Changes to a nanobody modelled against a Bacillota catalase

The starting design was a nanobody of 116 residues, set mainly against the helices of a catalase from Bacillota. The target sequence may represent just one domain of that protein.

Target: MLKKLFGHLRTITKHRHMVMSLCRKAGIGWQGLRHDLSKYSYTELKTGVKFYTGDRSPNSAERAQKGFSEAWMHHKGRNKHHYEYWYDLSKNTGGYAPVPMPVNYLLESFCDRIAACKVYQKDKYTDASPYKYFIEKHDGDAMHPESAALLSRWLLLLADRGEKAALKQIRGEYKAYKKEKKTAEKKLRRNQEN

Starting nanobody: QVQLQESGGGLVQAGGSLRLSCAASGNILIGSRIGWYRQAPGKEREFVAGILGGLTKYADSVKGRFTISRDNAKNTVYLQMNSLKPEDTAVYYCAARRYGLGLKYWGQGTQVTVSS

Structure prediction before any mutation:
Amino acid sequence: MLKKLFGHLRTITKHRHMVMSLCRKAGIGWQGLRHDLSKYSYTELKTGVKFYTGDRSPNSAERAQKGFSEAWMHHKGRNKHHYEYWYDLSKNTGGYAPVPMPVNYLLESFCDRIAACKVYQKDKYTDASPYKYFIEKHDGDAMHPESAALLSRWLLLLADRGEKAALKQIRGEYKAYKKEKKTAEKKLRRNQEN
Amino acid sequence: QVQLQESGGGLVQAGGSLRLSCAASGNILIGSRIGWYRQAPGKEREFVAGILGGLTKYADSVKGRFTISRDNAKNTVYLQMNSLKPEDTAVYYCAARRYGLGLKYWGQGTQVTVSS
């Protein structure tokens, strides 16, 4: 019991620290500080300890046993860096459909995917691992097409150029995008006032 | 600053082919909706073809004759125009809708003239 608790706490804390570091380098450092704090909640800790193995996500182990993960359902509803959060009613489909993720949360998702691969793959991790995993799981099929296209580009950039070069380029792109967004918002306000 | 530069226009005989290119500054093409539009003299600008990731869309008047594609390494989008008709004569514009922004960015345009 205590050994699984400390093992699980070490794993989530190691993961969070990696995400914090990656997010800082990507230009979303403040946001990275808040990453996955819900994992310290009772609901998610309970599953994390019960299904702790050290080499796989406890949520995956819970899902394999129970057919679903209660901890995952709790987590996705509270963490905007998961695309499953970004669903809303759609007049075109008569049901729920994905909406575009805000770029800052998509960037956190990028950092989160790197950290997750490093924690669970360890010495088997390569800079191609996050892209390979994203494709193998077909995550892009459930995302809004614009979000999937942008995330795929960042994951391919990581695979092609390595982490340091990819983060430097993405930070510059994000900084330029934020400036671009401010300009676009000013133009839209002026058009509405006229 | 985002800039789009079209090239590949020119004069061609009916039944011929041209390939238009749209080169972008920075990496704006990936994750953005990119489209080709055209404007004939005295007419409104009209949609021709669009691409987002692997998804393509075409105006009915060009389906089967035109193909939109992209080269992520060159940050360039292409419009391959086959079986050209005089009705295809227009200034062709590349346009991009940047991810999450309400503004559309336009290139300067390239002239395509199809003679009988």

Residues are numbered sequentially along each chain, without an antibody numbering scheme. The structures were computed, as was the direction of every shift in binding, and none was checked by experiment.

Most of the initial contact came from the nanobody's CDR3 loop. Its Tyr99 lay among the target's Pro100, Val103, Glu146, Ser147 and Leu150, while Arg98, Leu101, Leu103 and Tyr105 met the stretch from target Tyr177 to Lys187. In CDR1, Ile30 rested against target Arg153 and Arg33 formed a salt bridge with target Glu146. Leu52 of CDR2 touched target Pro145 and Glu146.

1. The first mutant had leucine in place of Gly102, a CDR3 residue that only grazed the target's Leu188. Predicted binding was essentially unchanged, and the starting design remained the running best. The mutant could not be placed reliably, so there was no evidence that the two leucines formed a useful contact.

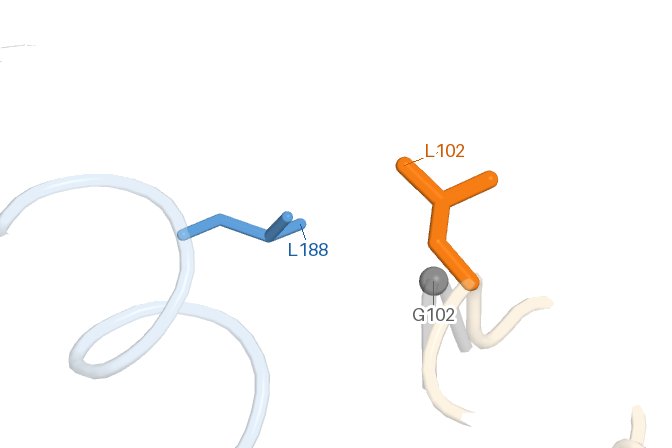
Leucine in place of Gly102 near target Leu188, with the old side chain gray, the new one orange and target residues blue, as in all the close-ups. These views use one predicted model apiece and draw its polar contacts as dashes; the text goes by what most predictions agree on, which may be fewer bonds.

2. Lysine was put in place of Leu101, which lay against the target's Tyr177, Glu180, Lys181 and Ala184. This was predicted to diminish binding and was dropped. No dependable structure emerged, but leucine probably suited the aromatic ring and the nonpolar parts of these side chains better than a charged residue did.

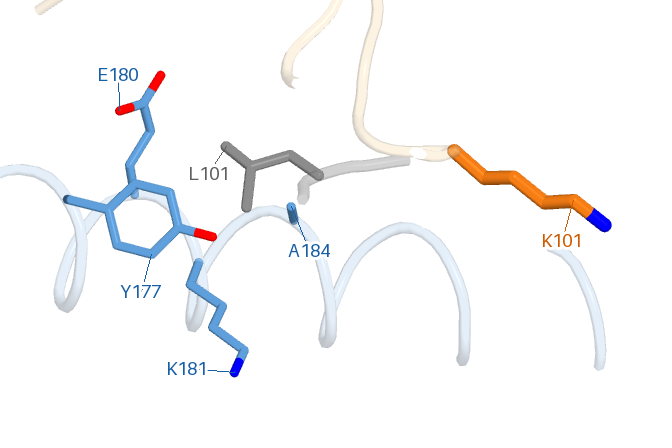
Lysine in place of Leu101, laid onto the earlier design's pose, with target Tyr177, Glu180, Lys181 and Ala184.

3. Next came aspartate in place of Arg98, the CDR3 residue that leaned on the target's Glu180 and formed a salt bridge with it. The calculation pointed to diminished binding, and arginine stayed. Although the mutant's placement was uncertain, reversing the charge would be expected to turn an attraction into a repulsion.

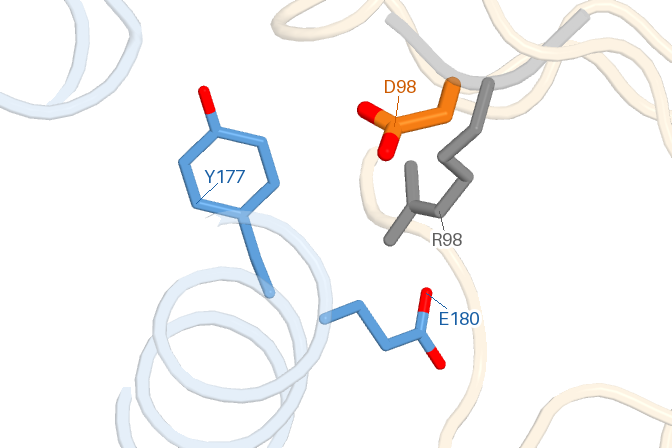
Aspartate in place of Arg98, with target Tyr177 and Glu180.

4. This mutant combined valine in place of Leu52 with arginine in place of Leu101. The former leucine had touched the target's Pro145 and Glu146, the latter its Tyr177, Glu180, Lys181 and Ala184. Together the changes were predicted to diminish binding, and neither was kept. With no trustworthy structure, either the shorter reach of valine or the charge of arginine could have been responsible.

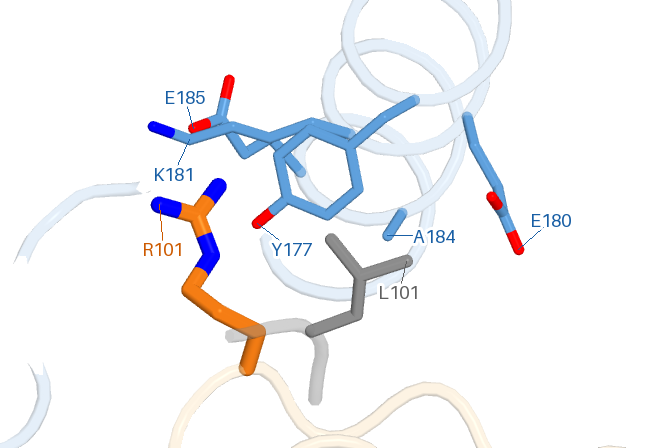
Arginine in place of Leu101, laid onto the earlier design's pose, with target Tyr177, Glu180, Lys181, Ala184 and Glu185.

5. Lysine was tried in place of Tyr99. Besides nestling among the target's Pro100, Val103, Glu146, Ser147 and Leu150, the tyrosine hydrogen-bonded to target Ser147 and the Met101 backbone, and through its own backbone to target Tyr177. Predicted binding diminished, so tyrosine was retained. The mutant found no convincing position, plausibly because a flexible, charged chain could not replace a flat ring tipped with a hydroxyl.

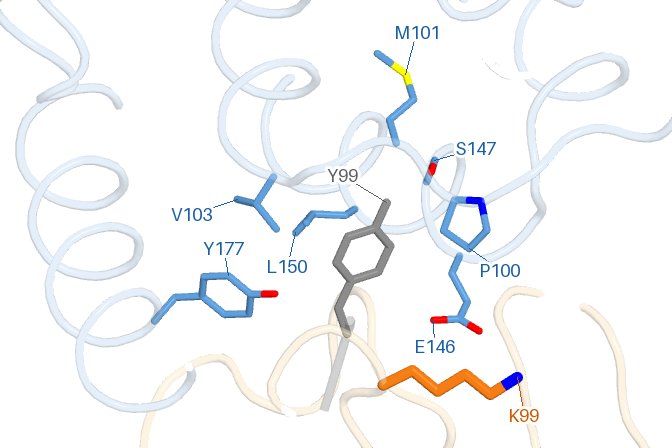
Lysine in place of Tyr99, laid onto the earlier design's pose, with target Pro100, Met101, Val103, Glu146, Ser147, Leu150 and Tyr177.

6. Two glycines were changed together, with alanine in place of Gly53 in CDR2 and asparagine in place of Gly100 in CDR3. Gly53 had brushed the target's Ala149, and Gly100 its Glu146 and Tyr177. The pair was predicted to boost binding greatly, and this mutant became the running best. Ala53 now met target Ala149, Asn100 met target Pro100, and the nanobody settled differently. Its Leu29 gained contact with target Trp154 and Leu157 and a backbone hydrogen bond to Arg153, while its CDR3 gave up some contact with target Glu180 and Ala184. The benefit may have come from this closer engagement of CDR1, but could not be assigned to either change alone.

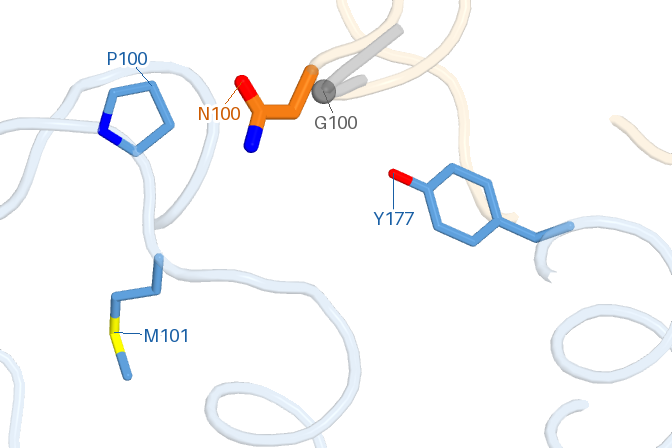
Asparagine in place of Gly100, with target Pro100, Met101 and Tyr177.

7. In CDR1, isoleucine went in place of Leu29 and asparagine in place of Ser32. Leu29 had sat among the target's Arg153, Trp154, Leu157, Gln169, Ile170 and Glu173, its backbone hydrogen-bonded to Arg153 and Glu173, while Ser32 touched target Glu146. A large drop in binding was predicted, and both changes were discarded. Neither new residue held a lasting contact, and neighbouring Ile30 left the target's Val103, Tyr174 and Tyr177. Isoleucine branches closer to the backbone than leucine and may have fitted poorly, though the asparagine could also have disturbed the loop.

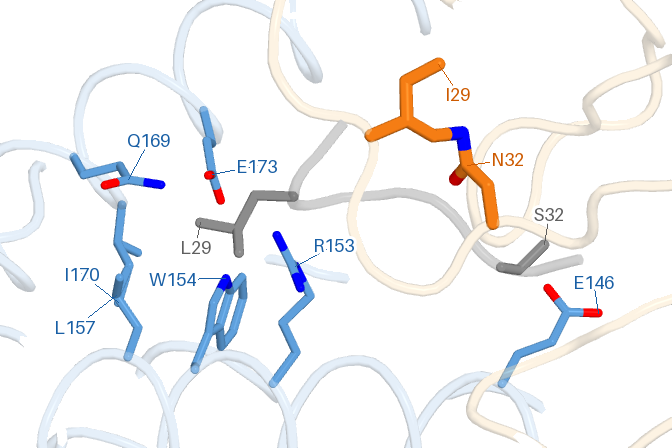
Isoleucine in place of Leu29 and asparagine in place of Ser32, with target Glu146, Arg153, Trp154, Leu157, Gln169, Ile170 and Glu173.

8. Isoleucine was placed at two CDR2 positions, in place of Leu52, which covered the target's Pro145, Glu146 and Ala149, and in place of Ala53, which also touched Ala149. This was predicted to diminish binding sharply, leaving the running best as it was. Ile52 reached only target Glu146, Ile53 still met Ala149, and CDR1 lost contacts at Leu29 and Ser32. Adjacent branched side chains may have sat awkwardly against this helix and displaced the neighbouring loop.

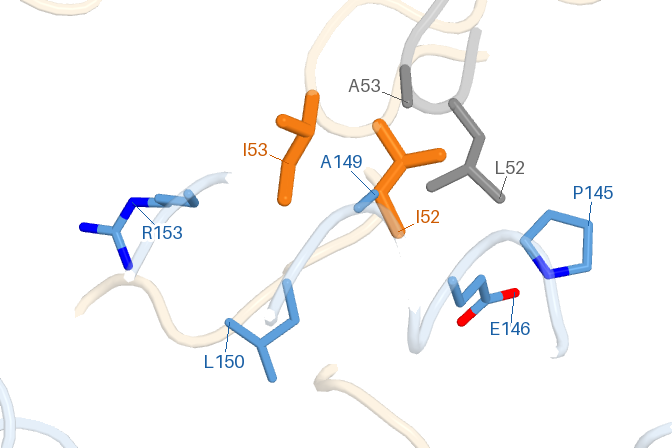
Isoleucine in place of both Leu52 and Ala53, with target Pro145, Glu146, Ala149, Leu150 and Arg153.

9. Asparagine in place of Leu29 was a single change at the site bounded by the target's Arg153, Trp154, Leu157, Gln169, Ile170 and Glu173. Modelled binding was greatly diminished, and leucine stayed. The complex could not be modelled with confidence, but an amide of similar size would probably be a poor substitute for leucine among these largely nonpolar surfaces.

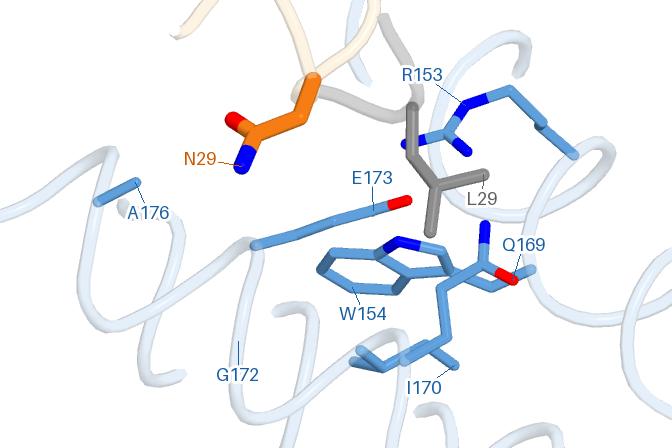
Asparagine in place of Leu29, with target Arg153, Trp154, Gln169, Ile170, Gly172, Glu173 and Ala176.

10. The next mutant carried tryptophan in place of Ile30 and glutamine in place of Leu101. Ile30 had lain among the target's Val103, Trp154, Glu173, Tyr174 and Tyr177, and Leu101 against its Tyr177, Glu180 and Lys181. The prediction was for much diminished binding, so both were set aside. No reliable arrangement was found. Tryptophan may have been the wrong shape for its space, or glutamine too polar.

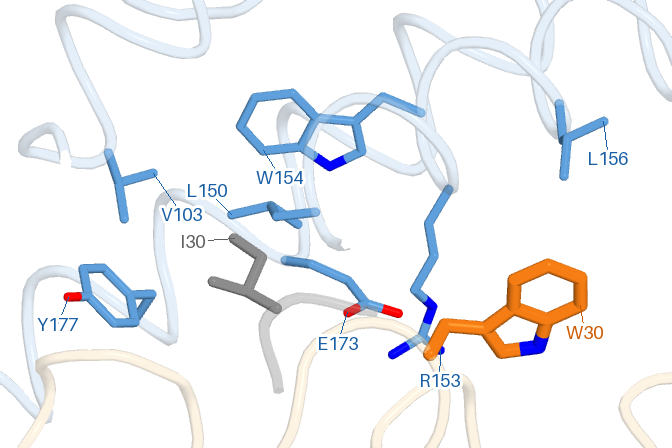
Tryptophan in place of Ile30, laid onto the earlier design's pose, with target Val103, Leu150, Arg153, Trp154, Leu156, Glu173 and Tyr177.

11. Aspartate was introduced in place of Gly54, a CDR2 residue with no persistent contact with the target. It was predicted to boost binding and was carried forward in a new running best. Asp54 made no persistent contact either, while Leu29 lost touch with target Trp154 and Ala53 drew back from target Ala149. The contacts did not explain the gain, although an effect on loop shape or overall charge was possible.

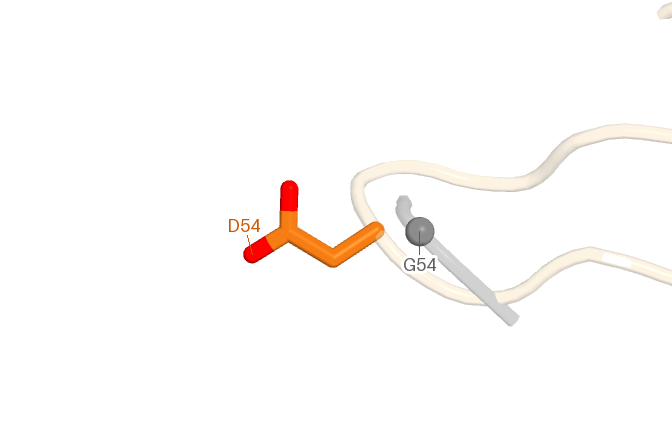
Aspartate in place of Gly54, with no target residue close enough to be drawn.

12. Two isomers were exchanged, with leucine in place of Ile30 and isoleucine in place of Leu101. Ile30 had touched the target's Val103, Trp154, Glu173, Tyr174 and Tyr177, and Leu101 its Tyr177, Glu180 and Lys181. Binding was predicted to diminish greatly, and the mutant was not kept. Ile101 preserved its partners, but Leu30 met only target Arg153. The nanobody moved, losing backbone hydrogen bonds from Ile28 to target Glu173 and from Leu29 to target Arg153. This suggested that shape mattered at position 30, although that change was not isolated.

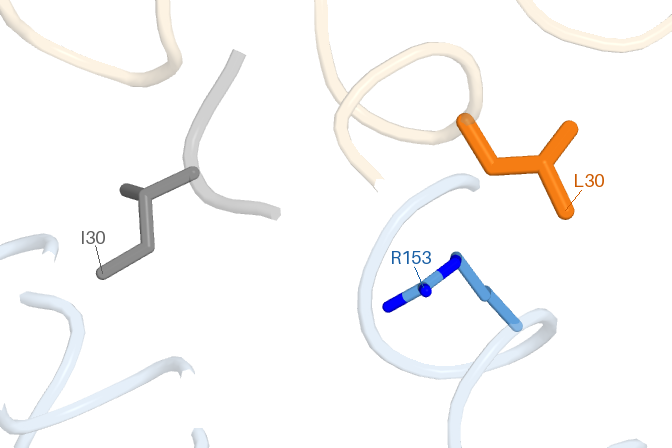
Leucine in place of Ile30 beside target Arg153, with the old binder laid onto the new pose.

13. Serine in place of Leu29 was paired with valine in place of Ala53. The leucine had contacted the target's Arg153, Leu157, Gln169, Ile170 and Glu173, whereas the alanine only skimmed target Ala149. These changes were predicted to diminish binding severely and were dropped. The mutant's position was unresolved. A small, polar serine would likely leave the leucine's site underfilled, though valine may have contributed.

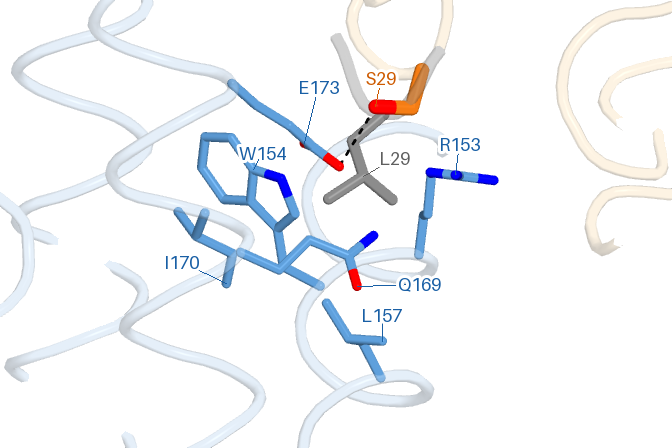
Serine in place of Leu29, with target Arg153, Trp154, Leu157, Gln169, Ile170 and Glu173.

14. Asparagine in place of Leu29 was tested again, now alongside Asp54, where the leucine lay between the target's Arg153, Leu157, Gln169, Ile170 and Glu173. Once more a steep fall in binding was predicted, and the running best stood. Asn29 kept the backbone hydrogen bond to target Arg153 and hydrogen-bonded to Glu173, but lost the leucine's close fit. Ile30 also parted from target Trp154 and Tyr174. Polar bonds apparently could not compensate for the lost nonpolar contact.

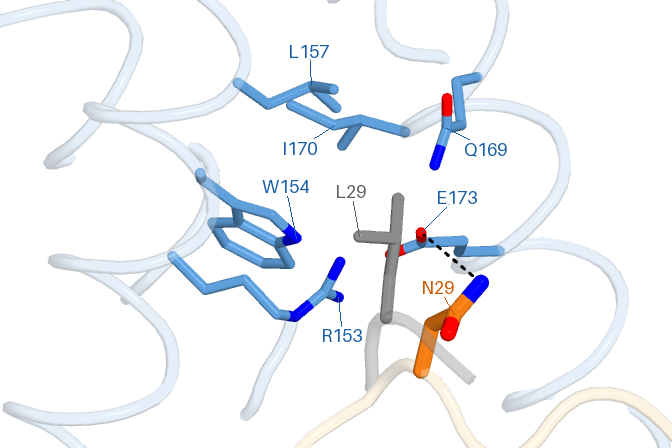
Asparagine in place of Leu29, with target Arg153, Trp154, Leu157, Gln169, Ile170 and Glu173.

15. This mutant had leucine in place of Arg33 and lysine in place of Tyr99. Arg33 had formed a salt bridge with the target's Glu146, and Tyr99 had engaged its Met101, Val103, Glu146, Ser147, Leu150 and Tyr177. Computed binding was markedly diminished, and neither change survived. No credible complex emerged. Lysine at 99 had already been unfavorable alone, so the separate cost of removing the salt bridge remained unknown.

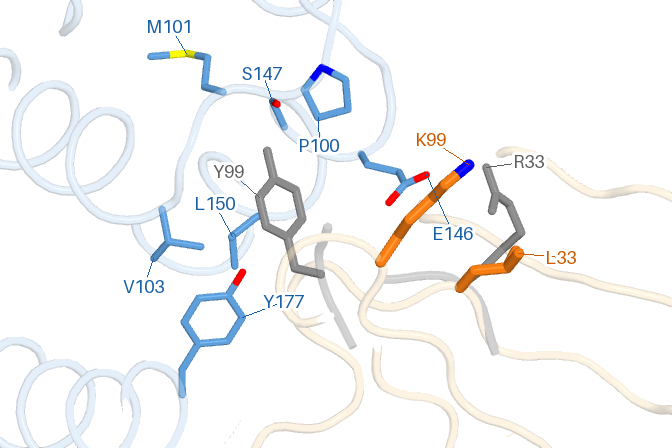
Lysine in place of Tyr99 and leucine in place of Arg33, laid onto the earlier design's pose, with target Pro100, Met101, Val103, Glu146, Ser147, Leu150 and Tyr177.

16. Leucine was put in place of Gly31, whose backbone hydrogen-bonded to the target's Arg153. The change was predicted to boost binding, and the mutant became the running best. Leu31 kept that bond without adding a side-chain contact. Elsewhere Arg98 gained contact with target Tyr177, Tyr99 eased away from target Met101, and the nanobody's Arg70 no longer lay near target Arg153. Relief of that like-charge repulsion, or a stiffer CDR1, may have helped.

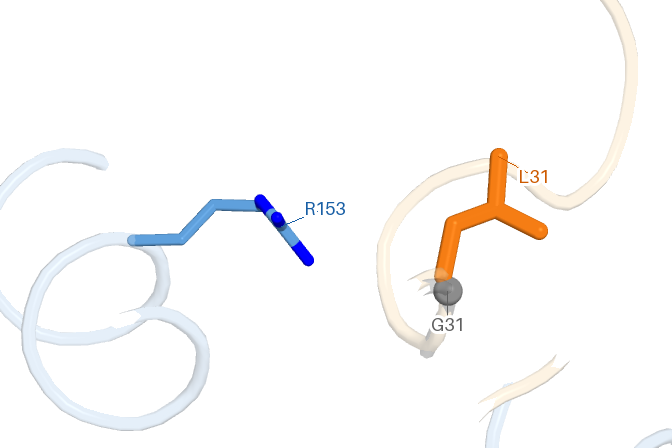
Leucine in place of Gly31, with target Arg153.

The best design overall came from mutant 16 and carried leucine in place of Gly31, alanine in place of Gly53, aspartate in place of Gly54 and asparagine in place of Gly100. It was predicted to bind far better than the starting design, and its interface was modelled with confidence.

Final nanobody: QVQLQESGGGLVQAGGSLRLSCAASGNILILSRIGWYRQAPGKEREFVAGILADLTKYADSVKGRFTISRDNAKNTVYLQMNSLKPEDTAVYYCAARRYNLGLKYWGQGTQVTVSS

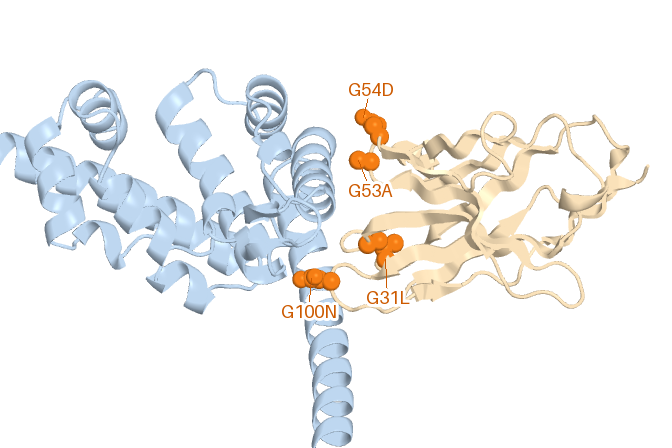
The whole final complex, with the target pale blue, the binder pale orange and the side chains that differ from the start as orange spheres.

The predictions favored an interface carried by CDR1 and CDR3. In CDR1, this meant leucine at 29 against the target's Leu157 and Ile170, isoleucine at 30 against its Val103, Tyr174 and Tyr177, and backbone hydrogen bonds from positions 28, 29 and 31 to its Arg153 and Glu173. In CDR3, it meant tyrosine at 99 for both nonpolar contact and hydrogen bonding near target Ser147, leucine at 101 against target Tyr177, and a positive charge at 98 opposite target Glu180. Leucine at 52 added cover over target Pro145 and Ala149.

Every retained change replaced a loop glycine, apparently helping more by adjusting the fit than by adding contacts, although replacing Gly102 brought no predicted gain. The predictions weighed against a polar residue at 29, lysine at 99 or 101, and a negative charge at 98. Even swaps between leucine and isoleucine at 29, 30 and 52 fared badly, though only in combination with other changes, suggesting that this target rewarded side-chain shape as well as hydrophobicity.